Biochemist: What surface of ferrous iron transport protein A, from Bacteroidota, does this antibody Fv cover? Here are the sequences.

Target: MNIRSVADLTPGESGIINGFMDDALSLKLLEMGCLPGQPIKFNFAAPFGDPICVSVAGYNLSLRLDEAITISIQ

Starting design: VH: QVQLVQSGAEVKKPGASVKVSCKAFGYTFTDYVMHWVRQAPGQGLEWVGWIYPENGDTNYAQKFQGRVTMTRDTSISTAYMELSRLRSDDTAVYYCARLIAEDGHNMIWGQGTMVTVSS VL: DIQMTQSPSSVSASVGDRVTIACRASESISKLLNWYQQRPGKAPQLLIYAADNLQSGVPSRFSGSGSGTDFTLTINSLQPEDFATYYCQQFYRLPLTFGGGTKLEIK

Co-folded model of the target and the binder:
Amino acid sequence: MNIRSVADLTPGESGIINGFMDDALSLKLLEMGCLPGQPIKFNFAAPFGDPICVSVAGYNLSLRLDEAITISIQ
Amino acid sequence: QVQLVQSGAEVKKPGASVKVSCKAFGYTFTDYVMHWVRQAPGQGLEWVGWIYPENGDTNYAQKFQGRVTMTRDTSISTAYMELSRLRSDDTAVYYCARLIAEDGHNMIWGQGTMVTVSS
Amino acid sequence: DIQMTQSPSSVSASVGDRVTIACRASESISKLLNWYQQRPGKAPQLLIYAADNLQSGVPSRFSGSGSGTDFTLTINSLQPEDFATYYCQQFYRLPLTFGGGTKLEIK
Repeated sequence: MNIRSVADLTPGESGIINGFMDDALSLKLLEMGCLPGQPIKFNFAAPFGDPICVSVAGYNLSLRLDEAITISIQ
Repeated sequence: QVQLVQSGAEVKKPGASVKVSCKAFGYTFTDYVMHWVRQAPGQGLEWVGWIYPENGDTNYAQKFQGRVTMTRDTSISTAYMELSRLRSDDTAVYYCARLIAEDGHNMIWGQGTMVTVSS
Repeated sequence: DIQMTQSPSSVSASVGDRVTIACRASESISKLLNWYQQRPGKAPQLLIYAADNLQSGVPSRFSGSGSGTDFTLTINSLQPEDFATYYCQQFYRLPLTFGGGTKLEIK
């Protein structure tokens, strides 16, 4: 069973946030607007591929890949 | 101000279909997923599914798969939920609801639409 | 799916009483649990988010606690307007799921 995460999105691709896979990060990610049922779109990555810029809840935010991998998408 | 306004109460016979509408006001309709939740009389809340109005993508609870269809008309900021092959246990209040981005965790609920299925 | 079990299913209490309502998740949901109040004929309204954060405009007599699988809503010094049905709801993973509800009735 392969679980896709936000880190699996490619530029221009959107997903719908399914849930969290790391309890310690879940509250931080919630406060950043990463909630189950919200659309999230990959915009671009920084020159070294990390962090990534995503759009969620009507604004852009920066996610490190070790954060993005903990947000499952449908 | 953000508001969800639903269509009026419906009375249906078993085997029929019902289509409930939910018109959005005060926000960009395509930016947010719309959830549908129902509540049978005297019972708890039951998630039916969601639609993403931007592209029409849907996700339905397994219980409703094959009987529910969610659609939208972005030109009038309106979401629809159609439930087919109605049975008496589909009698419920049906709500549309949307996450409040400003709170990050709250939902705005429509006023609810009573659907009664009886012979 | 994450199952939410609420207890008790109903409670009878008097104005001024303290009431405690429990909610248990079938697996850890961190602190990602909401409490809603629903009055008859109305849509649910958020009371507490992320287990223990009081929603703006909600009286301080409401409080929440818990993490992981076990959560509690407490209402201190009940008021007449508090007689309603209360639901917990997890927002850790889709599908979003609700507890079965606790009906708080006037004694």

Structural biologist: It covers the target's strand residues around Ile16 to Phe20, a helix face from Asp23 to Leu30, and a stretch of loop and strand from Leu35 to Pro39. All the structures and outcomes are computed rather than measured, with each effect inferred by comparing predicted interfaces. HC and LC mark the antibody's heavy and light chains, each numbered sequentially rather than by an antibody scheme.

Biochemist: What does HC Pro53→Leu do?

Structural biologist: It scores about level with the starting design. Neither proline nor leucine keeps a consistent contact with the target from this CDR-H2 position, which probably explains the indifference. Proline stays.

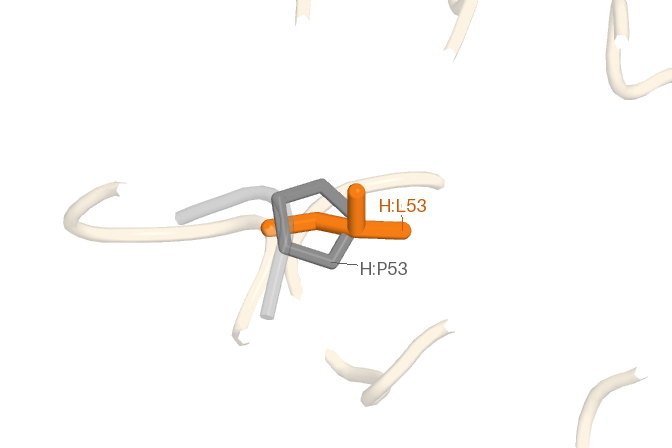
HC Pro53→Leu is shown with the old side chain gray and the new one orange; target residues, blue in close-ups, are too distant to appear here. In every panel, a dashed line is a polar contact in that particular model; the text follows the consensus of the predictions, so the two can differ.

Biochemist: And LC Leu94→Trp, in CDR-L3?

Structural biologist: That mutant is predicted to bind more weakly. Leucine forms a backbone-to-backbone hydrogen bond with target Asn18 and nestles against Asn18, Pro36 and Gln74. With tryptophan, the prediction settles on no reliable binding arrangement. The ring may be too large for the space, but there are no trustworthy new contacts to confirm that.

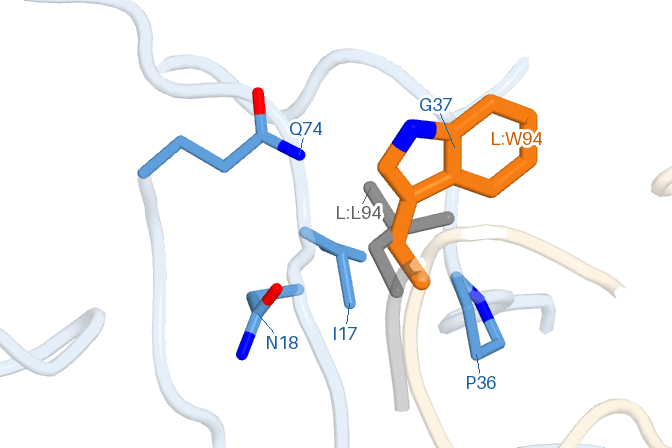
LC Leu94→Trp is shown with target Asn18, Pro36, Gly37 and Gln74.

Biochemist: How about HC Asn59→Ser?

Structural biologist: The prediction is essentially unchanged. Both small polar side chains only graze target Gln74 from CDR-H2, and an added contact between HC Leu99 and target Gly37 brings no clear benefit. The starting design remains the running best.

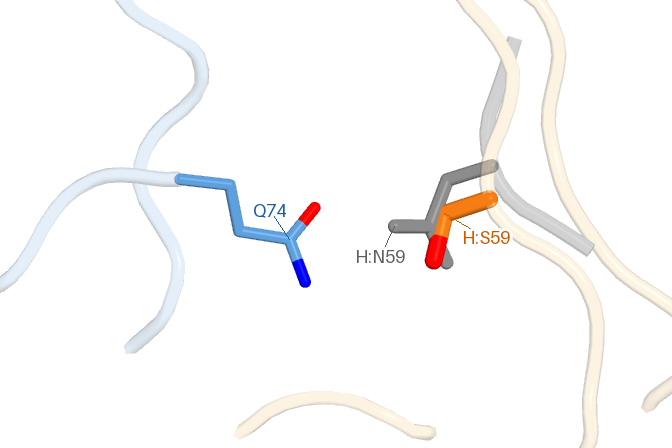
HC Asn59→Ser appears beside target Gln74.

Biochemist: What happens with HC His105→Pro, in CDR-H3?

Structural biologist: It comes out ahead in the prediction and becomes the running best. Histidine hardly reaches target Leu35, whereas proline rests against both Leu30 and Leu35. A compact, nonpolar ring plausibly suits these leucines better than a polar imidazole, and proline may also steady the loop.

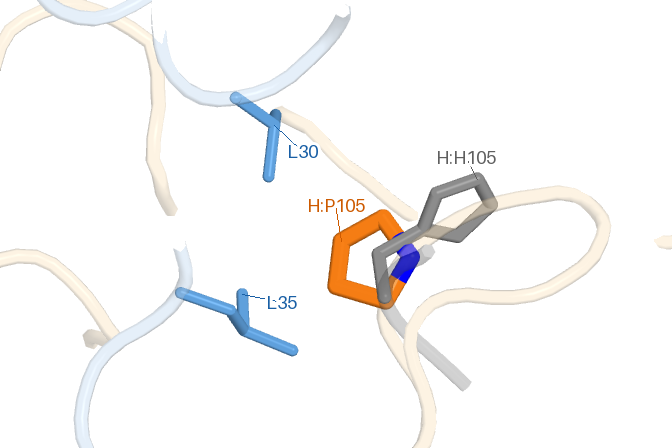
HC His105→Pro is drawn with target Leu30 and Leu35.

Biochemist: On that background, what about LC Phe91→Leu?

Structural biologist: This mutant is expected to be a stronger binder, so the mutation is carried forward too. The local contacts don't explain it well: phenylalanine lies against target Leu30 and Leu35, while leucine only brushes Phe20 and Pro36. Elsewhere, though, HC Val33 gains contact with target Pro39, LC Leu32 with target Leu27, and LC Leu96 with target Pro36. Less bulk in CDR-L3 may let the surrounding interface settle closer.

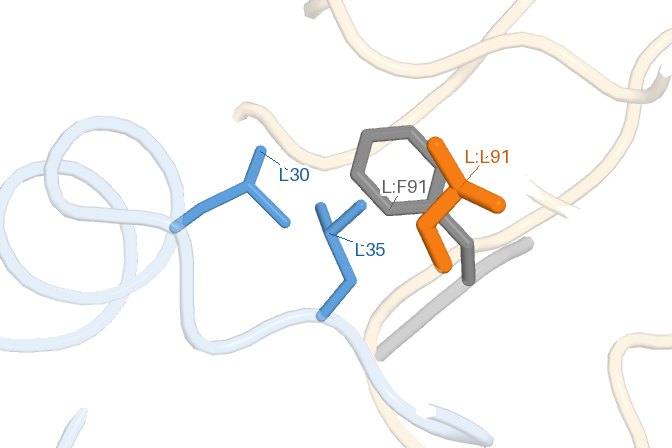
LC Phe91→Leu is shown alongside target Leu30 and Leu35.

Biochemist: How does LC Leu32→Lys fare?

Structural biologist: It scores far below the running best. This CDR-L1 leucine sits among target Phe20, Ser26, Leu27 and Leu30. Lysine keeps the helix contacts and hydrogen-bonds to Ser26, but lets go of Phe20. Hydrogen bonds from LC Ser28 to target Asp23 and from LC Ser30 to target Ser26 also disappear. Placing a charge in this largely greasy patch probably costs more than the new bonding repays.

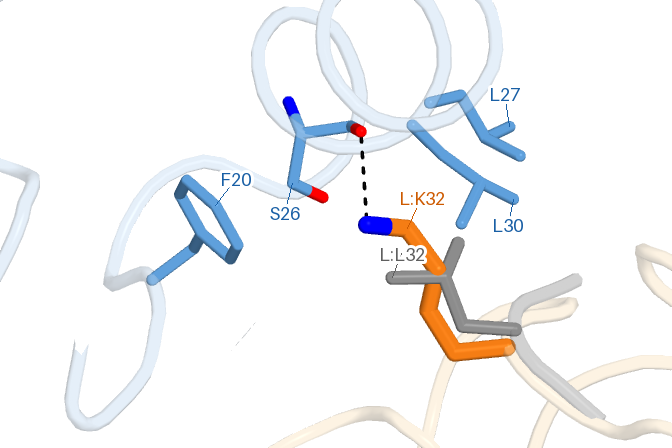
LC Leu32→Lys appears with target Phe20, Ser26, Leu27 and Leu30.

Biochemist: What about LC Leu94→Asn?

Structural biologist: Weaker binding is predicted. Asparagine keeps the backbone bond to target Asn18 and adds a hydrogen bond to the backbone of Ile17, but gives up leucine's close fit against Asn18, Pro36, Gly37 and Gln74. Since the side chains are similar in size, the nonpolar surface seems to be what matters.

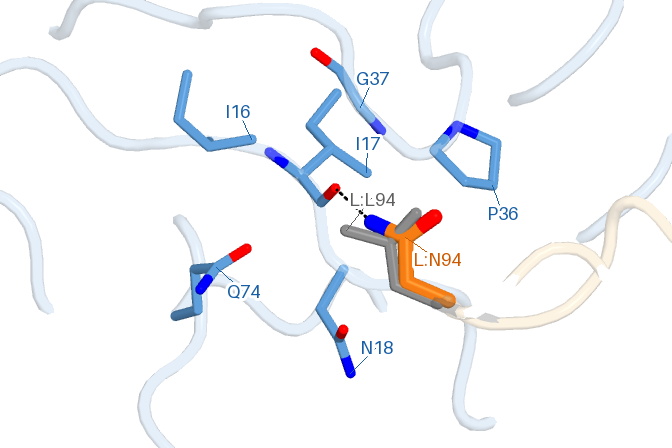
LC Leu94→Asn is drawn with target Ile17, Asn18, Pro36, Gly37 and Gln74.

Biochemist: And LC Tyr92→Trp, in the same loop?

Structural biologist: It is predicted to bind more tightly, and joins HC Pro105 and LC Leu91 in the running best. Both residues make a backbone-to-backbone hydrogen bond with target Phe20 and lean on Phe20 and Ser26. Tyrosine hydrogen-bonds to target Asp23, whereas tryptophan lies against it. The broader ring apparently outweighs that lost bond and other losses, including the bond from LC Ser28 to the same aspartate.

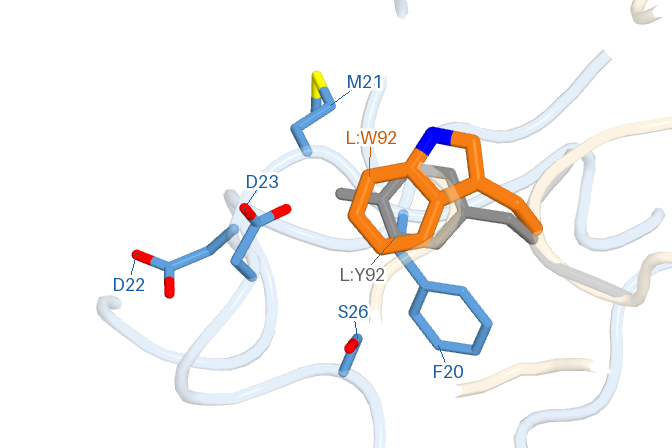
LC Tyr92→Trp is shown with target Phe20, Asp23 and Ser26.

Biochemist: What does HC Tyr52→Asp do?

Structural biologist: It comes out far behind in the prediction. The CDR-H2 tyrosine covers target Ile16 and Pro39, while aspartate scarcely reaches Ile16. HC Val33 also loses target Ile16, and HC Trp50 loses target Gln74. A short, charged side chain is probably a poor cover for this hydrophobic strand surface.

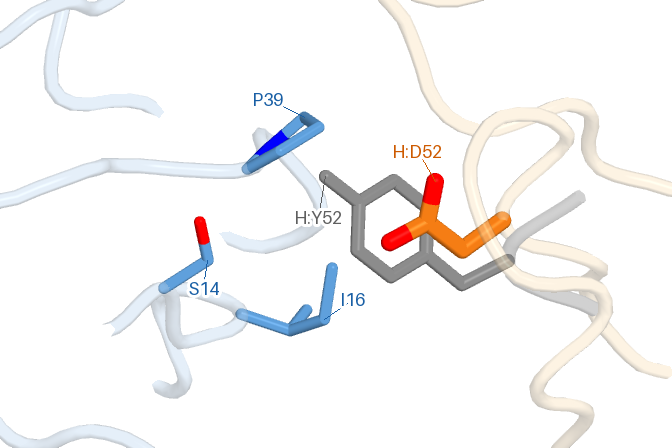
HC Tyr52→Asp appears with target Ser14, Ile16 and Pro39.

Biochemist: How about LC Leu32→Arg?

Structural biologist: That is expected to be a much weaker binder. Arginine still meets target Phe20 and Leu30 and hydrogen-bonds to the backbones of Ser26 and Cys34, but it loses leucine's snug fit against Ser26 and Leu27. As with lysine, new hydrogen bonds seem unable to pay for a charge among nonpolar neighbours.

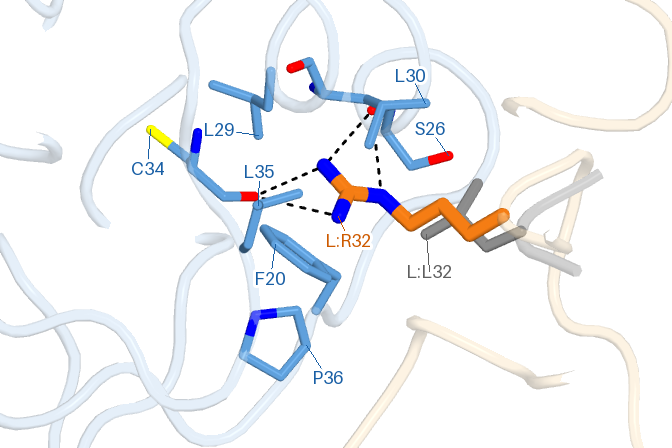
LC Leu32→Arg is drawn with target Phe20, Ser26, Leu30 and Cys34.

Biochemist: And HC Val33→Ile, in CDR-H1?

Structural biologist: The mutant scores below the running best. Isoleucine keeps valine's contact with target Ile16 and also reaches Gly37. However, HC Leu99 loses that glycine, HC Pro105 loses target Leu35, and HC Trp50 no longer hydrogen-bonds to target Gln74. Other contacts form, so the extra methyl group may be shifting the interface into a less favorable fit.

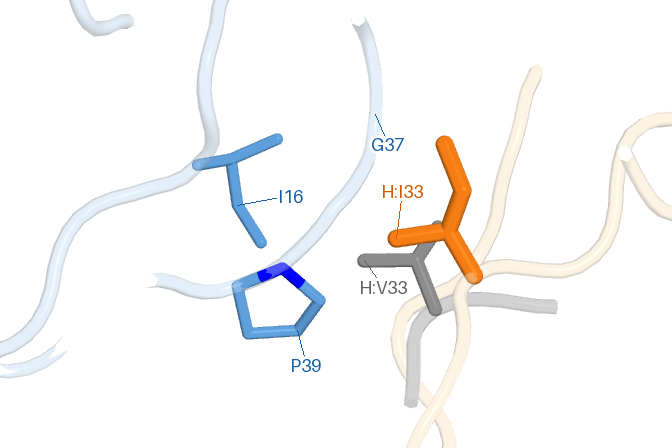
HC Val33→Ile is shown beside target Ile16, Gly37 and Pro39.

Biochemist: What happens with LC Ala50→Asp?

Structural biologist: It is predicted to bind more weakly. This CDR-L2 alanine just skims target Leu27. Aspartate makes fuller contact there, but brings its negative charge close to target Glu31, and repulsion is a likely cost. HC Pro105 also slips off target Leu35, and HC Leu99 off target Gly37.

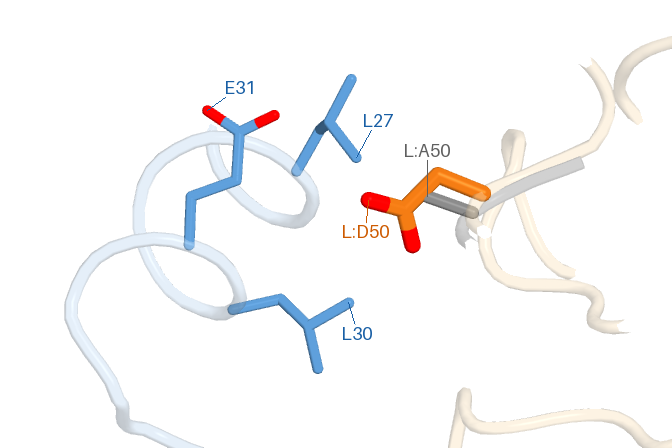
LC Ala50→Asp appears with target Leu27, Leu30 and Glu31.

Biochemist: How does LC Leu91→Tyr compare?

Structural biologist: It falls far behind in the prediction. In the current running best, leucine rests on target Leu30 and Leu35, and tyrosine does too, so those contacts don't explain the gap. LC Ser30 does lose its hydrogen bond to target Ser26, and LC Leu96 parts from target Pro36. With phenylalanine also scoring below leucine, I infer that an aromatic ring fits poorly here.

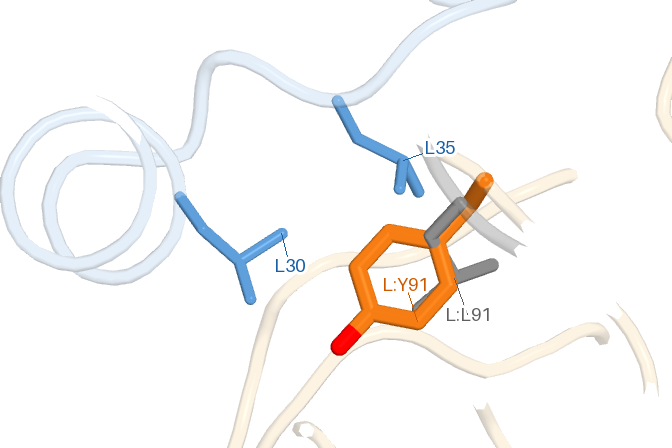
LC Leu91→Tyr is drawn with target Leu30 and Leu35.

Biochemist: What about LC Ser30→Ile?

Structural biologist: Much weaker binding is expected. Serine hydrogen-bonds from CDR-L1 to target Ser26, which isoleucine's side chain cannot do. Isoleucine instead presses against target Asp23, while LC Trp92 loses its contact with that residue. The mutation seems both to remove a polar partner and to intrude on a neighbour.

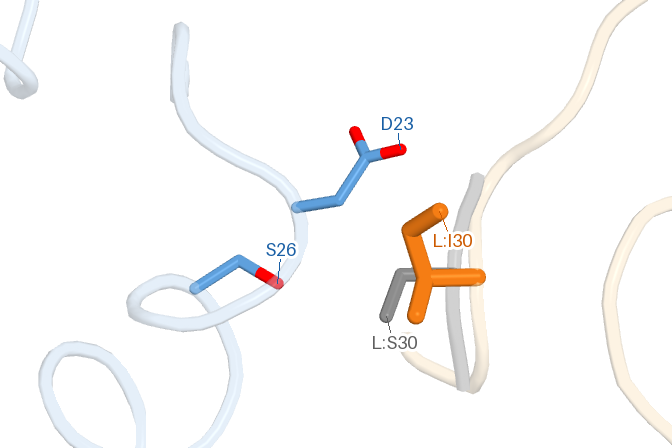
LC Ser30→Ile is shown with target Asp23 and Ser26.

Biochemist: And HC Pro105→Phe?

Structural biologist: It scores below the running best. Phenylalanine keeps target Leu30 but trades proline's contact with Leu35 for one with Glu31. HC Ala101 picks up target Leu35, while HC Leu99 loses target Gly37. Hydrophobicity alone appears insufficient, and proline's compactness or backbone constraint may be what counts.

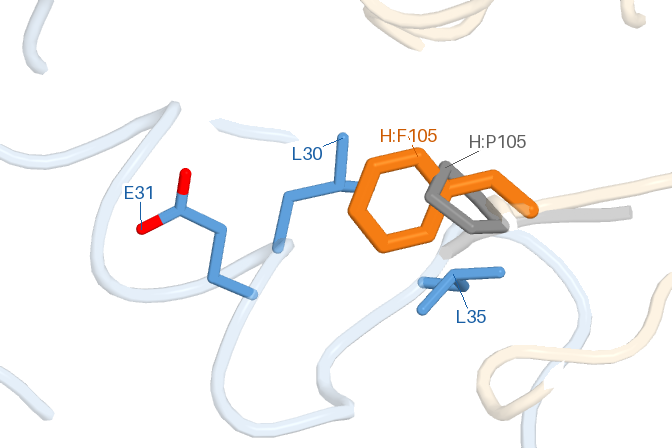
HC Pro105→Phe appears with target Leu30, Glu31 and Leu35.

Biochemist: What does LC Leu94→Ile do?

Structural biologist: It is expected to be a weaker binder. Isoleucine preserves the backbone bond to target Asn18 and the contacts with Asn18, Pro36 and Gln74, but misses Gly37. HC Trp50 also comes away from target Gln74. These side chains are isomers, so the position of the branch seems to matter.

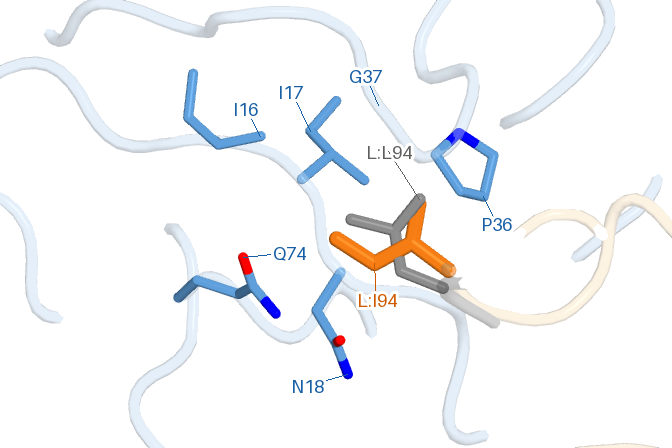
LC Leu94→Ile is drawn with target Asn18, Pro36, Gly37 and Gln74.

Biochemist: How about HC Tyr52→Ile?

Structural biologist: It comes out behind in the prediction. Isoleucine holds on to target Ile16 but not Pro39. HC Val33 shifts from target Ile16 to Pro39, and HC Trp50 loses target Gln74. Being nonpolar probably preserves part of tyrosine's role, but isoleucine lacks the ring's reach.

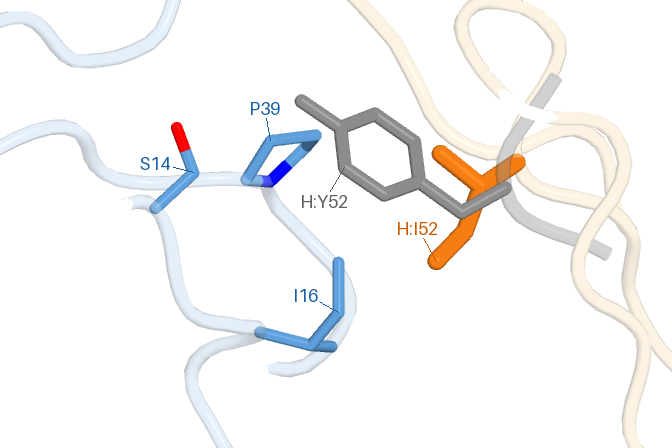
HC Tyr52→Ile is shown with target Ser14, Ile16 and Pro39.

Biochemist: Which design ranks highest overall?

Structural biologist: The one carrying HC His105→Pro/LC Phe91→Leu/LC Tyr92→Trp. It scores far above the starting design, and its interface is predicted with confidence, though whether it really binds is unknown.

Its sequence is: VH: QVQLVQSGAEVKKPGASVKVSCKAFGYTFTDYVMHWVRQAPGQGLEWVGWIYPENGDTNYAQKFQGRVTMTRDTSISTAYMELSRLRSDDTAVYYCARLIAEDGPNMIWGQGTMVTVSS VL: DIQMTQSPSSVSASVGDRVTIACRASESISKLLNWYQQRPGKAPQLLIYAADNLQSGVPSRFSGSGSGTDFTLTINSLQPEDFATYYCQQLWRLPLTFGGGTKLEIK

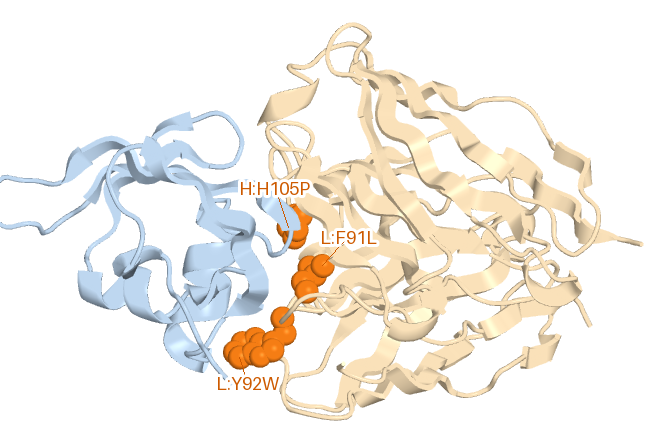
The whole final complex is shown with the target pale blue, the binder pale orange and the side chains that differ from the start as orange spheres.

Biochemist: So what does this target want from a binder?

Structural biologist: The predictions favor modestly sized nonpolar side chains over target Phe20, Leu30 and Leu35, supplied by LC Leu32, LC Leu91 and HC Pro105. Along the target's strand, they favor CDR-L3 backbone bonds to Asn18 and Phe20, with leucine's particular shape at LC 94 and a broad tryptophan ring at LC 92. Around target Ile16 and Pro39, they prefer tyrosine at HC 52 and the small valine at HC 33. A small hydrogen-bonding serine at LC 30 suits target Ser26. HC Trp50 loses its bond to target Gln74 in several lower-scoring mutants, so that bond may be worth preserving, although no mutation tests it directly.

The predictions disfavor positive charge at LC 32, aspartate at LC 50 or HC 52, and aromatic bulk at LC 91, LC 94 or HC 105. Isoleucine is a poorer choice at LC 30, LC 94, HC 33 and HC 52, while HC 53 and HC 59 tolerate the substitutions tried. Across this surface, they favor a well-fitted nonpolar contact over a new hydrogen bond made at its expense.